User: Which surface of the target, a bacterial DUF433 domain-containing protein, does this minibinder cover?

Target: MRIQIPATVDLAKYIETSMFGDRPHIRGRRVPVATIVHSACSQQWGVSELAYQFSLSEAEVLAALLYYEEHKGDIEAQEMVYQAELDRMNGLYGKD

Starting binder: SRDEFRAASKKIEALDKALEKAIKTLSKDEIEKLLKKLVKKVFPHSPKFQKFVERSIEYLFSKADDSKSVAKAANRALDLIVEMAARYFLNQ

A model of the two together, with the target as the first chain:
Amino acid sequence: MRIQIPATVDLAKYIETSMFGDRPHIRGRRVPVATIVHSACSQQWGVSELAYQFSLSEAEVLAALLYYEEHKGDIEAQEMVYQAELDRMNGLYGKD
Amino acid sequence: SRDEFRAASKKIEALDKALEKAIKTLSKDEIEKLLKKLVKKVFPHSPKFQKFVERSIEYLFSKADDSKSVAKAANRALDLIVEMAARYFLNQ
């Protein structure tokens, strides 16, 4: 019997960019790739805990982590744009 | 806490799944009110977060004057609720 090693993970099966202001996110879910990665870093969560917390399969979590590694610069630039939008909205209501 | 974020996420997902129908069947004001109601359910013990998110939703809807822009405002409002829940429960 020969062990088969998957050739590639088809990231388009799990990740899309057509919603949420073009932020890459889990297909069919309102969960951005950046949110998964940043939460993993801040909470020091592994794949199983991320899957639990975001109600995702481990395959979806792994796809998000791989997608981030492949698109890291673009994703972080997009996150800076999104943060600027949040700051602008906070500034419009920014009486604290 | 861990369980609070998961519970919040389930509440958000429930409205998200119903959003397309809500946009087709409800007025702009009714949709905005539903989203503000969700905010109170997601952040029941944080008036500061509730206030910020609700005011931001009001801003997003203030720019909406047709069915397409209402749908856009509703989706942006849900995106904001998801982001603020992650920041409040996980990344603070």

Reply: It covers an arginine-rich loop, neighboring helices and the helix near the target's C-terminus. All structures and binding effects here come from computation rather than measurement. Each trial makes replacements in the parent, the best binder so far.

User: What does p.Arg6Glu/p.Arg87Ile do?

Reply: The predicted effect is about neutral, so the parent stays. Glu6 keeps a hydrogen bond to target Ser55 but loses target Tyr52, whose backbone binder Arg2 now engages, perhaps compensating. Ile87 gives up the hydrogen bond to target Gln83.

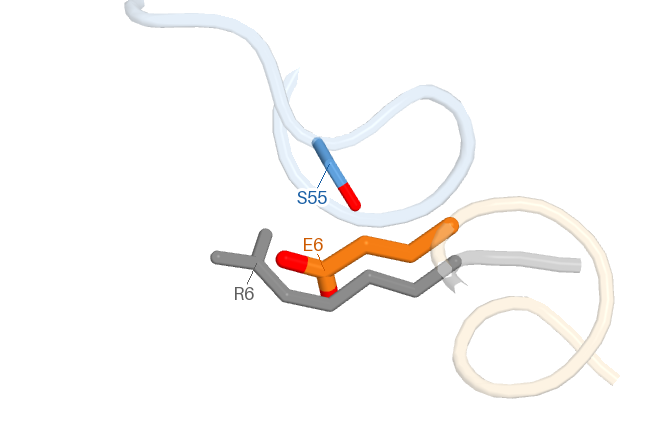
Replacement p.Arg6Glu near target Ser55, with the old binder laid onto the new pose (old side chain gray, new orange, target residues blue). These views use one predicted model apiece and draw its polar contacts as dashes; some don't hold up in repeat predictions, and the text doesn't count them.

User: And p.Ser9Phe/p.Asn91Phe?

Reply: The calculation favors this pair, which becomes the parent. In the first helix, Ser9 only grazes target Gln53, whereas Phe9 packs against target Val31 and Phe54. In the fourth, Phe91 trades a hydrogen bond to target Ser42 for packing on target His38 and Ser39. Both rings plausibly bury more surface, though their shares cannot be separated.

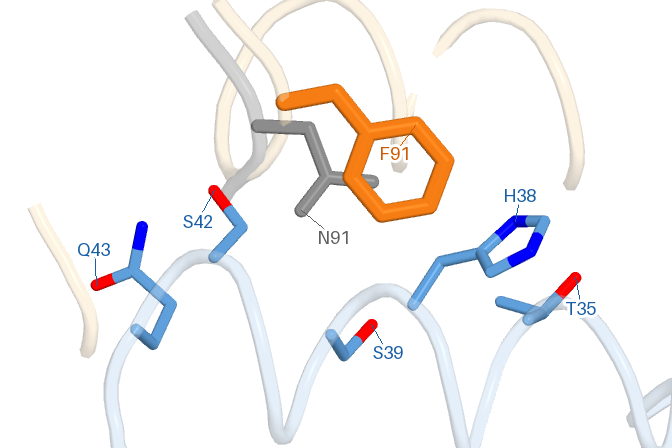
Replacement p.Asn91Phe beside target His38, Ser39 and Ser42.

User: How does p.Lys72Leu/p.Val82Lys fare?

Reply: It is far inferior by the score. Leu72 gains packing on target Phe20, and Lys82 swaps valine's packing on target Arg30 for hydrogen bonds to that loop's backbone. However, binder Asp79 loses its salt bridge to Arg30, and binder Asn75 its backbone hydrogen bond. Positive charge may be unwelcome beside this arginine.

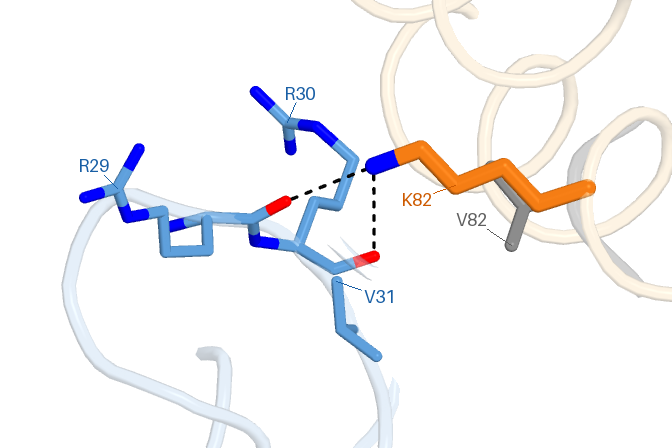
Replacement p.Val82Lys beside target Arg29, Arg30 and Val31.

User: What about p.Tyr59His/p.Leu80Ala?

Reply: The predicted effect is positive, and both are carried forward. In the third helix, His59 packs on target Met89 instead of tyrosine's partner, target Tyr93. Ala80, like leucine, hardly reaches the target. Binder Glu83 gains hydrogen bonds to target Thr35 and Gln83, so the smaller side chains may let the helices settle better.

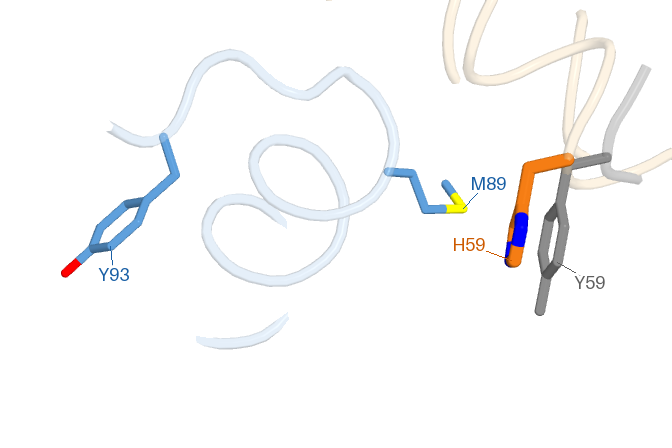
Replacement p.Tyr59His near target Met89 and Tyr93.

User: Next, p.Arg6Asn/p.Glu83Gln?

Reply: The calculation strongly disfavors it and finds no reliable pose. In the parent, Arg6 holds target Tyr52 and Gln53, while Glu83 forms a salt bridge with target Arg23. Losing arginine's reach or glutamate's charge could be responsible.

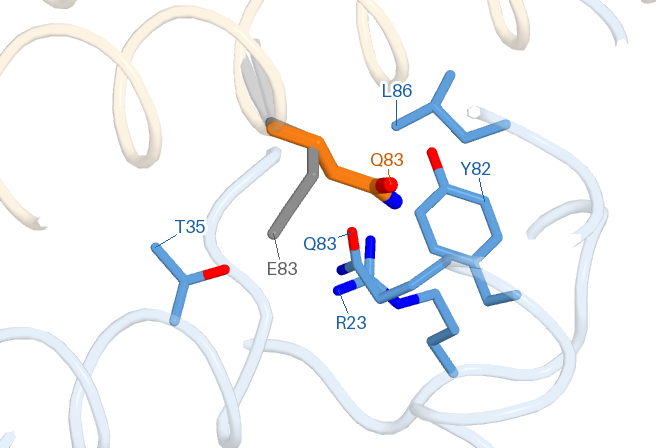
Replacement p.Glu83Gln near target Arg23, Thr35 and Gln83, with the variant laid onto the parent's pose.

User: What happens with p.Lys72Glu/p.Arg87Leu?

Reply: The predicted effect is strongly negative. Neither residue at binder position 72 makes steady contact. Leu87 forfeits arginine's hydrogen bond to target Gln83 and salt bridge to target Asp87. That bridge is absent from the starting design, which might explain why isoleucine passes in the first trial, although Glu72 could also contribute.

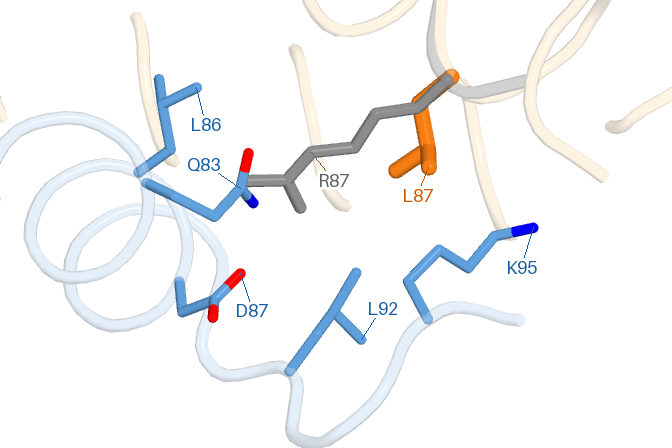
Replacement p.Arg87Leu near target Gln83 and Asp87.

User: And p.Ser56Val/p.Leu78Tyr?

Reply: By the score, it is much inferior. Val56 packs on target Met89 but lacks serine's hydrogen bond to target Asn90. Tyr78 still packs on target Arg30, yet binder Asn75, Asp79 and Val82 each lose a contact there, suggesting that the ring crowds them.

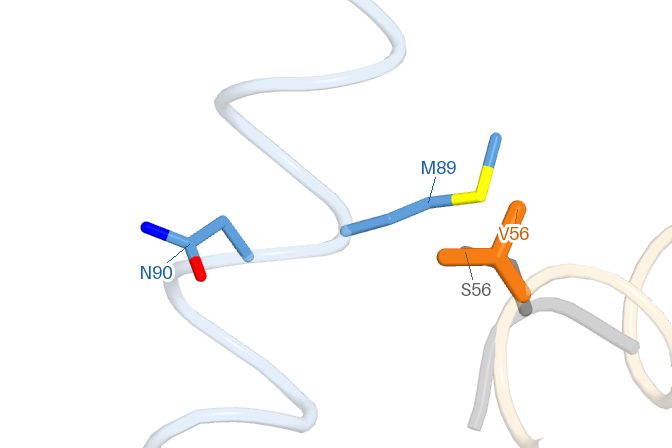
Replacement p.Ser56Val beside target Met89 and Asn90.

User: What does p.Arg2Lys/p.Glu83Gln give?

Reply: It is heavily disfavored by the calculation. Lys2 retains packing on target Trp45 but drops the backbone hydrogen bond to target Gln53. Gln83 reduces the salt bridge with target Arg23 to a hydrogen bond and loses target Thr35 and Gln83. Two setbacks sharing this glutamine suggest that the charge matters, without isolating it.

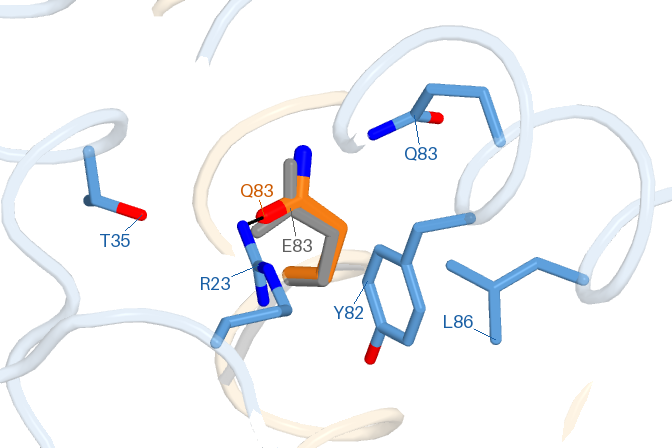
Replacement p.Glu83Gln among target Arg23, Thr35, Tyr82, Gln83 and Leu86.

User: How about p.Glu13Gly/p.Arg55Met?

Reply: The predicted effect is negative. Gly13 removes the salt bridge to target Arg29 and may loosen the first helix. Met55 exchanges a hydrogen bond to target Asn90's backbone for packing on target Tyr93, apparently without making up these losses.

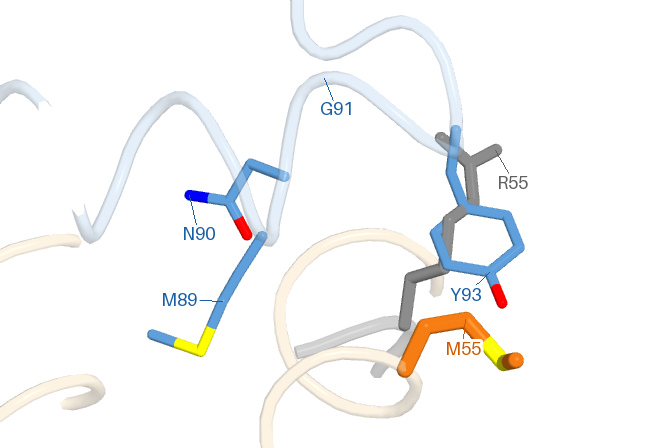
Replacement p.Arg55Met near target Asn90 and Tyr93.

User: And p.Phe52Pro/p.Val82Ala?

Reply: This is far inferior by the score, with no trustworthy pose. The parent's Phe52 packs on target Asn90 and Leu92, and its Val82 on target Arg30. Proline may distort the third helix, and alanine offers less packing surface.

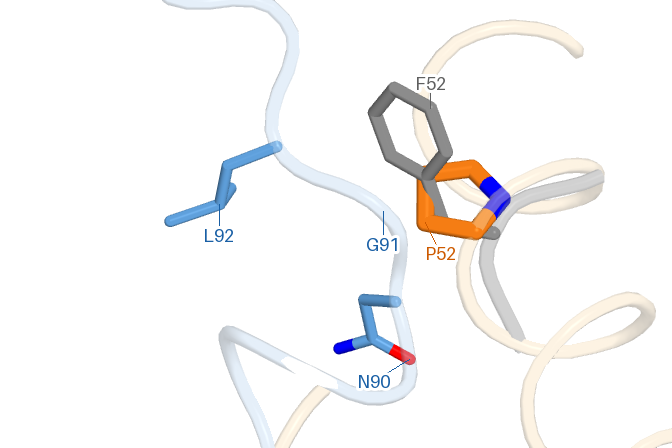
Replacement p.Phe52Pro near target Asn90 and Leu92.

User: What comes of p.Glu13Trp/p.Leu78Ile?

Reply: The calculation strongly disfavors it, leaving the pose uncertain. Tryptophan cannot reproduce glutamate's salt bridge to target Arg29, and isoleucine, branched nearer the backbone, may fit target Arg30 less well than leucine.

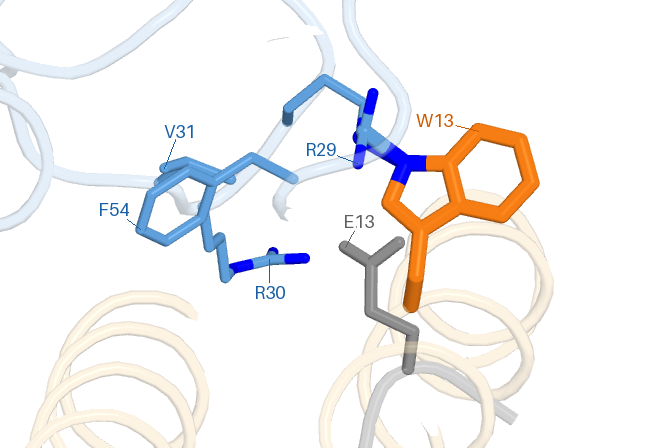
Replacement p.Glu13Trp near target Arg29, Arg30, Val31 and Phe54.

User: Then p.Arg2Asn/p.Leu90Trp?

Reply: Its predicted effect is sharply negative. Asn2 keeps the backbone hydrogen bond to target Gln53 but loses target Trp45. Trp90 abandons leucine's contacts with target Gln43 and Trp45 for target His38 and Ser39, which binder Phe91 loses. The two rings seem to compete for one patch.

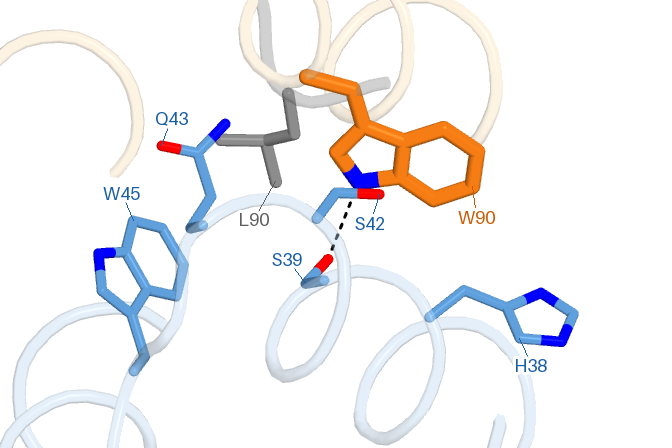
Replacement p.Leu90Trp among target His38, Ser39, Ser42, Gln43 and Trp45.

User: What of p.Leu19Gln/p.Arg87Asp?

Reply: It is markedly inferior by the score, and no dependable pose emerges. The parent's Leu19 only brushes target Arg30, though it may support the binder's fold. Aspartate at position 87 probably turns the attraction to target Asp87 into repulsion.

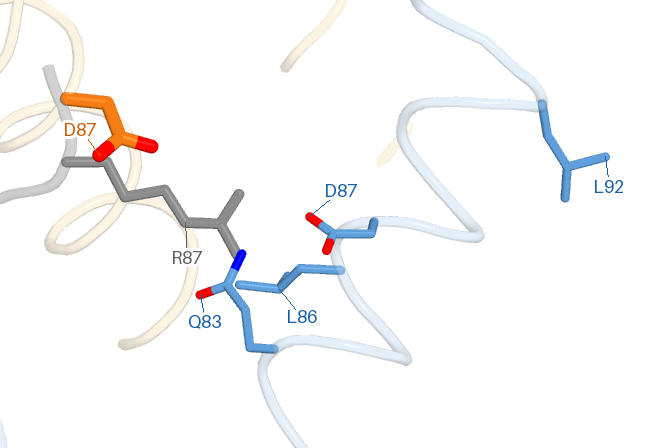
Replacement p.Arg87Asp near target Gln83 and Asp87.

User: And p.Arg55Asn/p.Asn75Ser?

Reply: The pair is favored by the calculation and joins the parent. Asn55 keeps the hydrogen bond to target Asn90's backbone and adds packing on that residue. Ser75 preserves asparagine's hydrogen bonding to target Arg30. Shorter polar side chains may fit more snugly, but neither earns the credit alone.

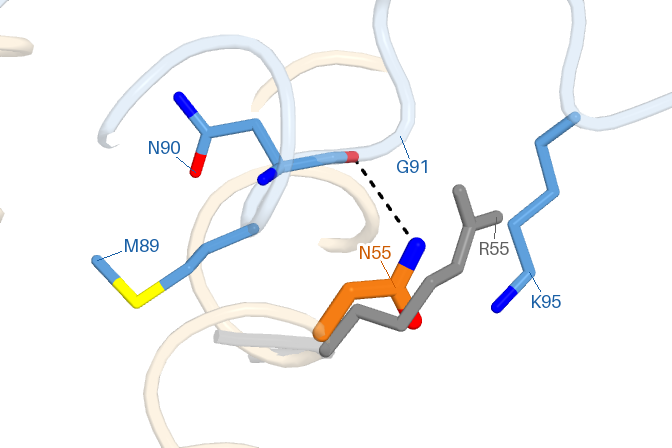
Replacement p.Arg55Asn near target Met89, Asn90 and Gly91.

User: How does p.Lys10Val/p.Ser56Gly compare?

Reply: It is inferior by the score. Val10 loses only a glancing contact with target Ser55. Gly56 surrenders serine's packing on target Met89 and hydrogen bonds to target Asn90, and binder Phe52 and Met84 also release Asn90. Losing the hydroxyl is a plausible cause, as with valine earlier.

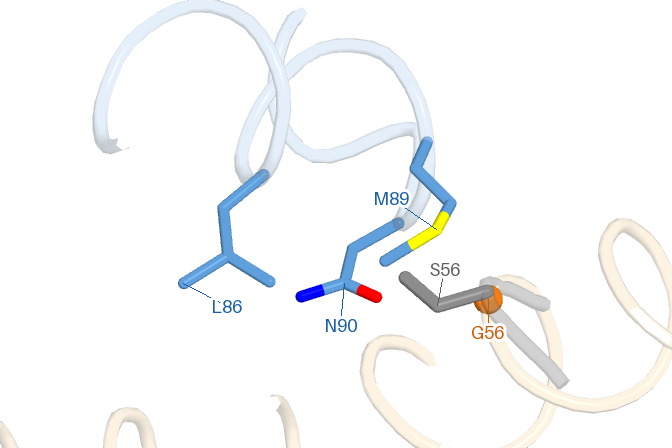
Replacement p.Ser56Gly near target Leu86, Met89 and Asn90.

User: What about p.Phe5Val/p.Asp79Gln?

Reply: The predicted effect is large and negative. Val5 packs on target Gln53 instead of Phe54, and binder Phe9 loses target Val31. Gln79 merely packs on target Arg30, where aspartate forms a salt bridge. Both the aromatic packing and the charge pairing may matter.

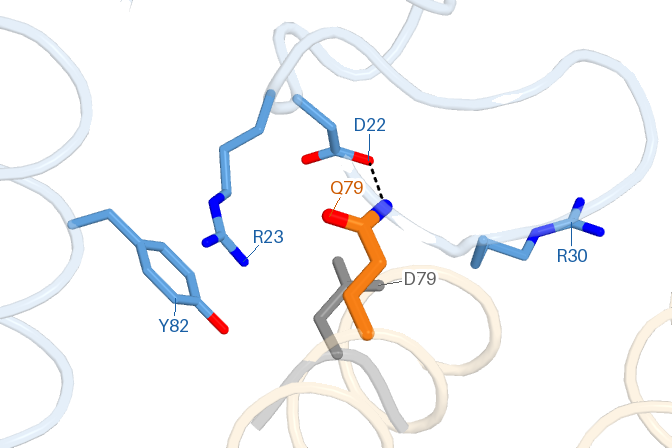
Replacement p.Asp79Gln near target Arg23 and Arg30.

User: Which design is best overall?

Reply: The one carrying p.Ser9Phe/p.Arg55Asn/p.Tyr59His/p.Asn75Ser/p.Leu80Ala/p.Asn91Phe. It is far superior to the start by the score, with a confidently predicted interface.

Final binder: SRDEFRAAFKKIEALDKALEKAIKTLSKDEIEKLLKKLVKKVFPHSPKFQKFVENSIEHLFSKADDSKSVAKAASRALDAIVEMAARYFLFQ

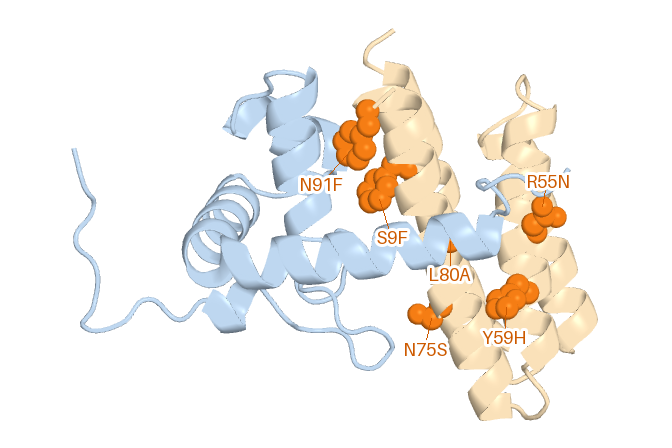
The final complex, with the target pale blue, the binder pale orange and side chains differing from the start as orange spheres.

User: What does this target want from a binder?

Reply: The predictions favor acidic side chains facing its arginines: binder Glu13 for Arg29, Asp16 and Asp79 for Arg30, and Glu83 for Arg23. Binder Ser75, Leu78 and Val82 complete the hold on Arg30, while binder Arg87 complements target Asp87.

They also favor aromatic packing, with binder Phe5 and Phe9 on target Phe54 and binder Phe91 on target His38 and Ser39, leaving binder Leu90 against target Trp45. Around target Met89 and Asn90, they prefer polar Asn55, Ser56 and His59 alongside the binder's Phe52.

Since replacements come in pairs, individual roles remain inferences. The predictions argue against neutralizing those salt bridges, adding bulk or positive charge beside target Arg30, crowding binder Phe91, or putting glycine or proline at helical contact positions.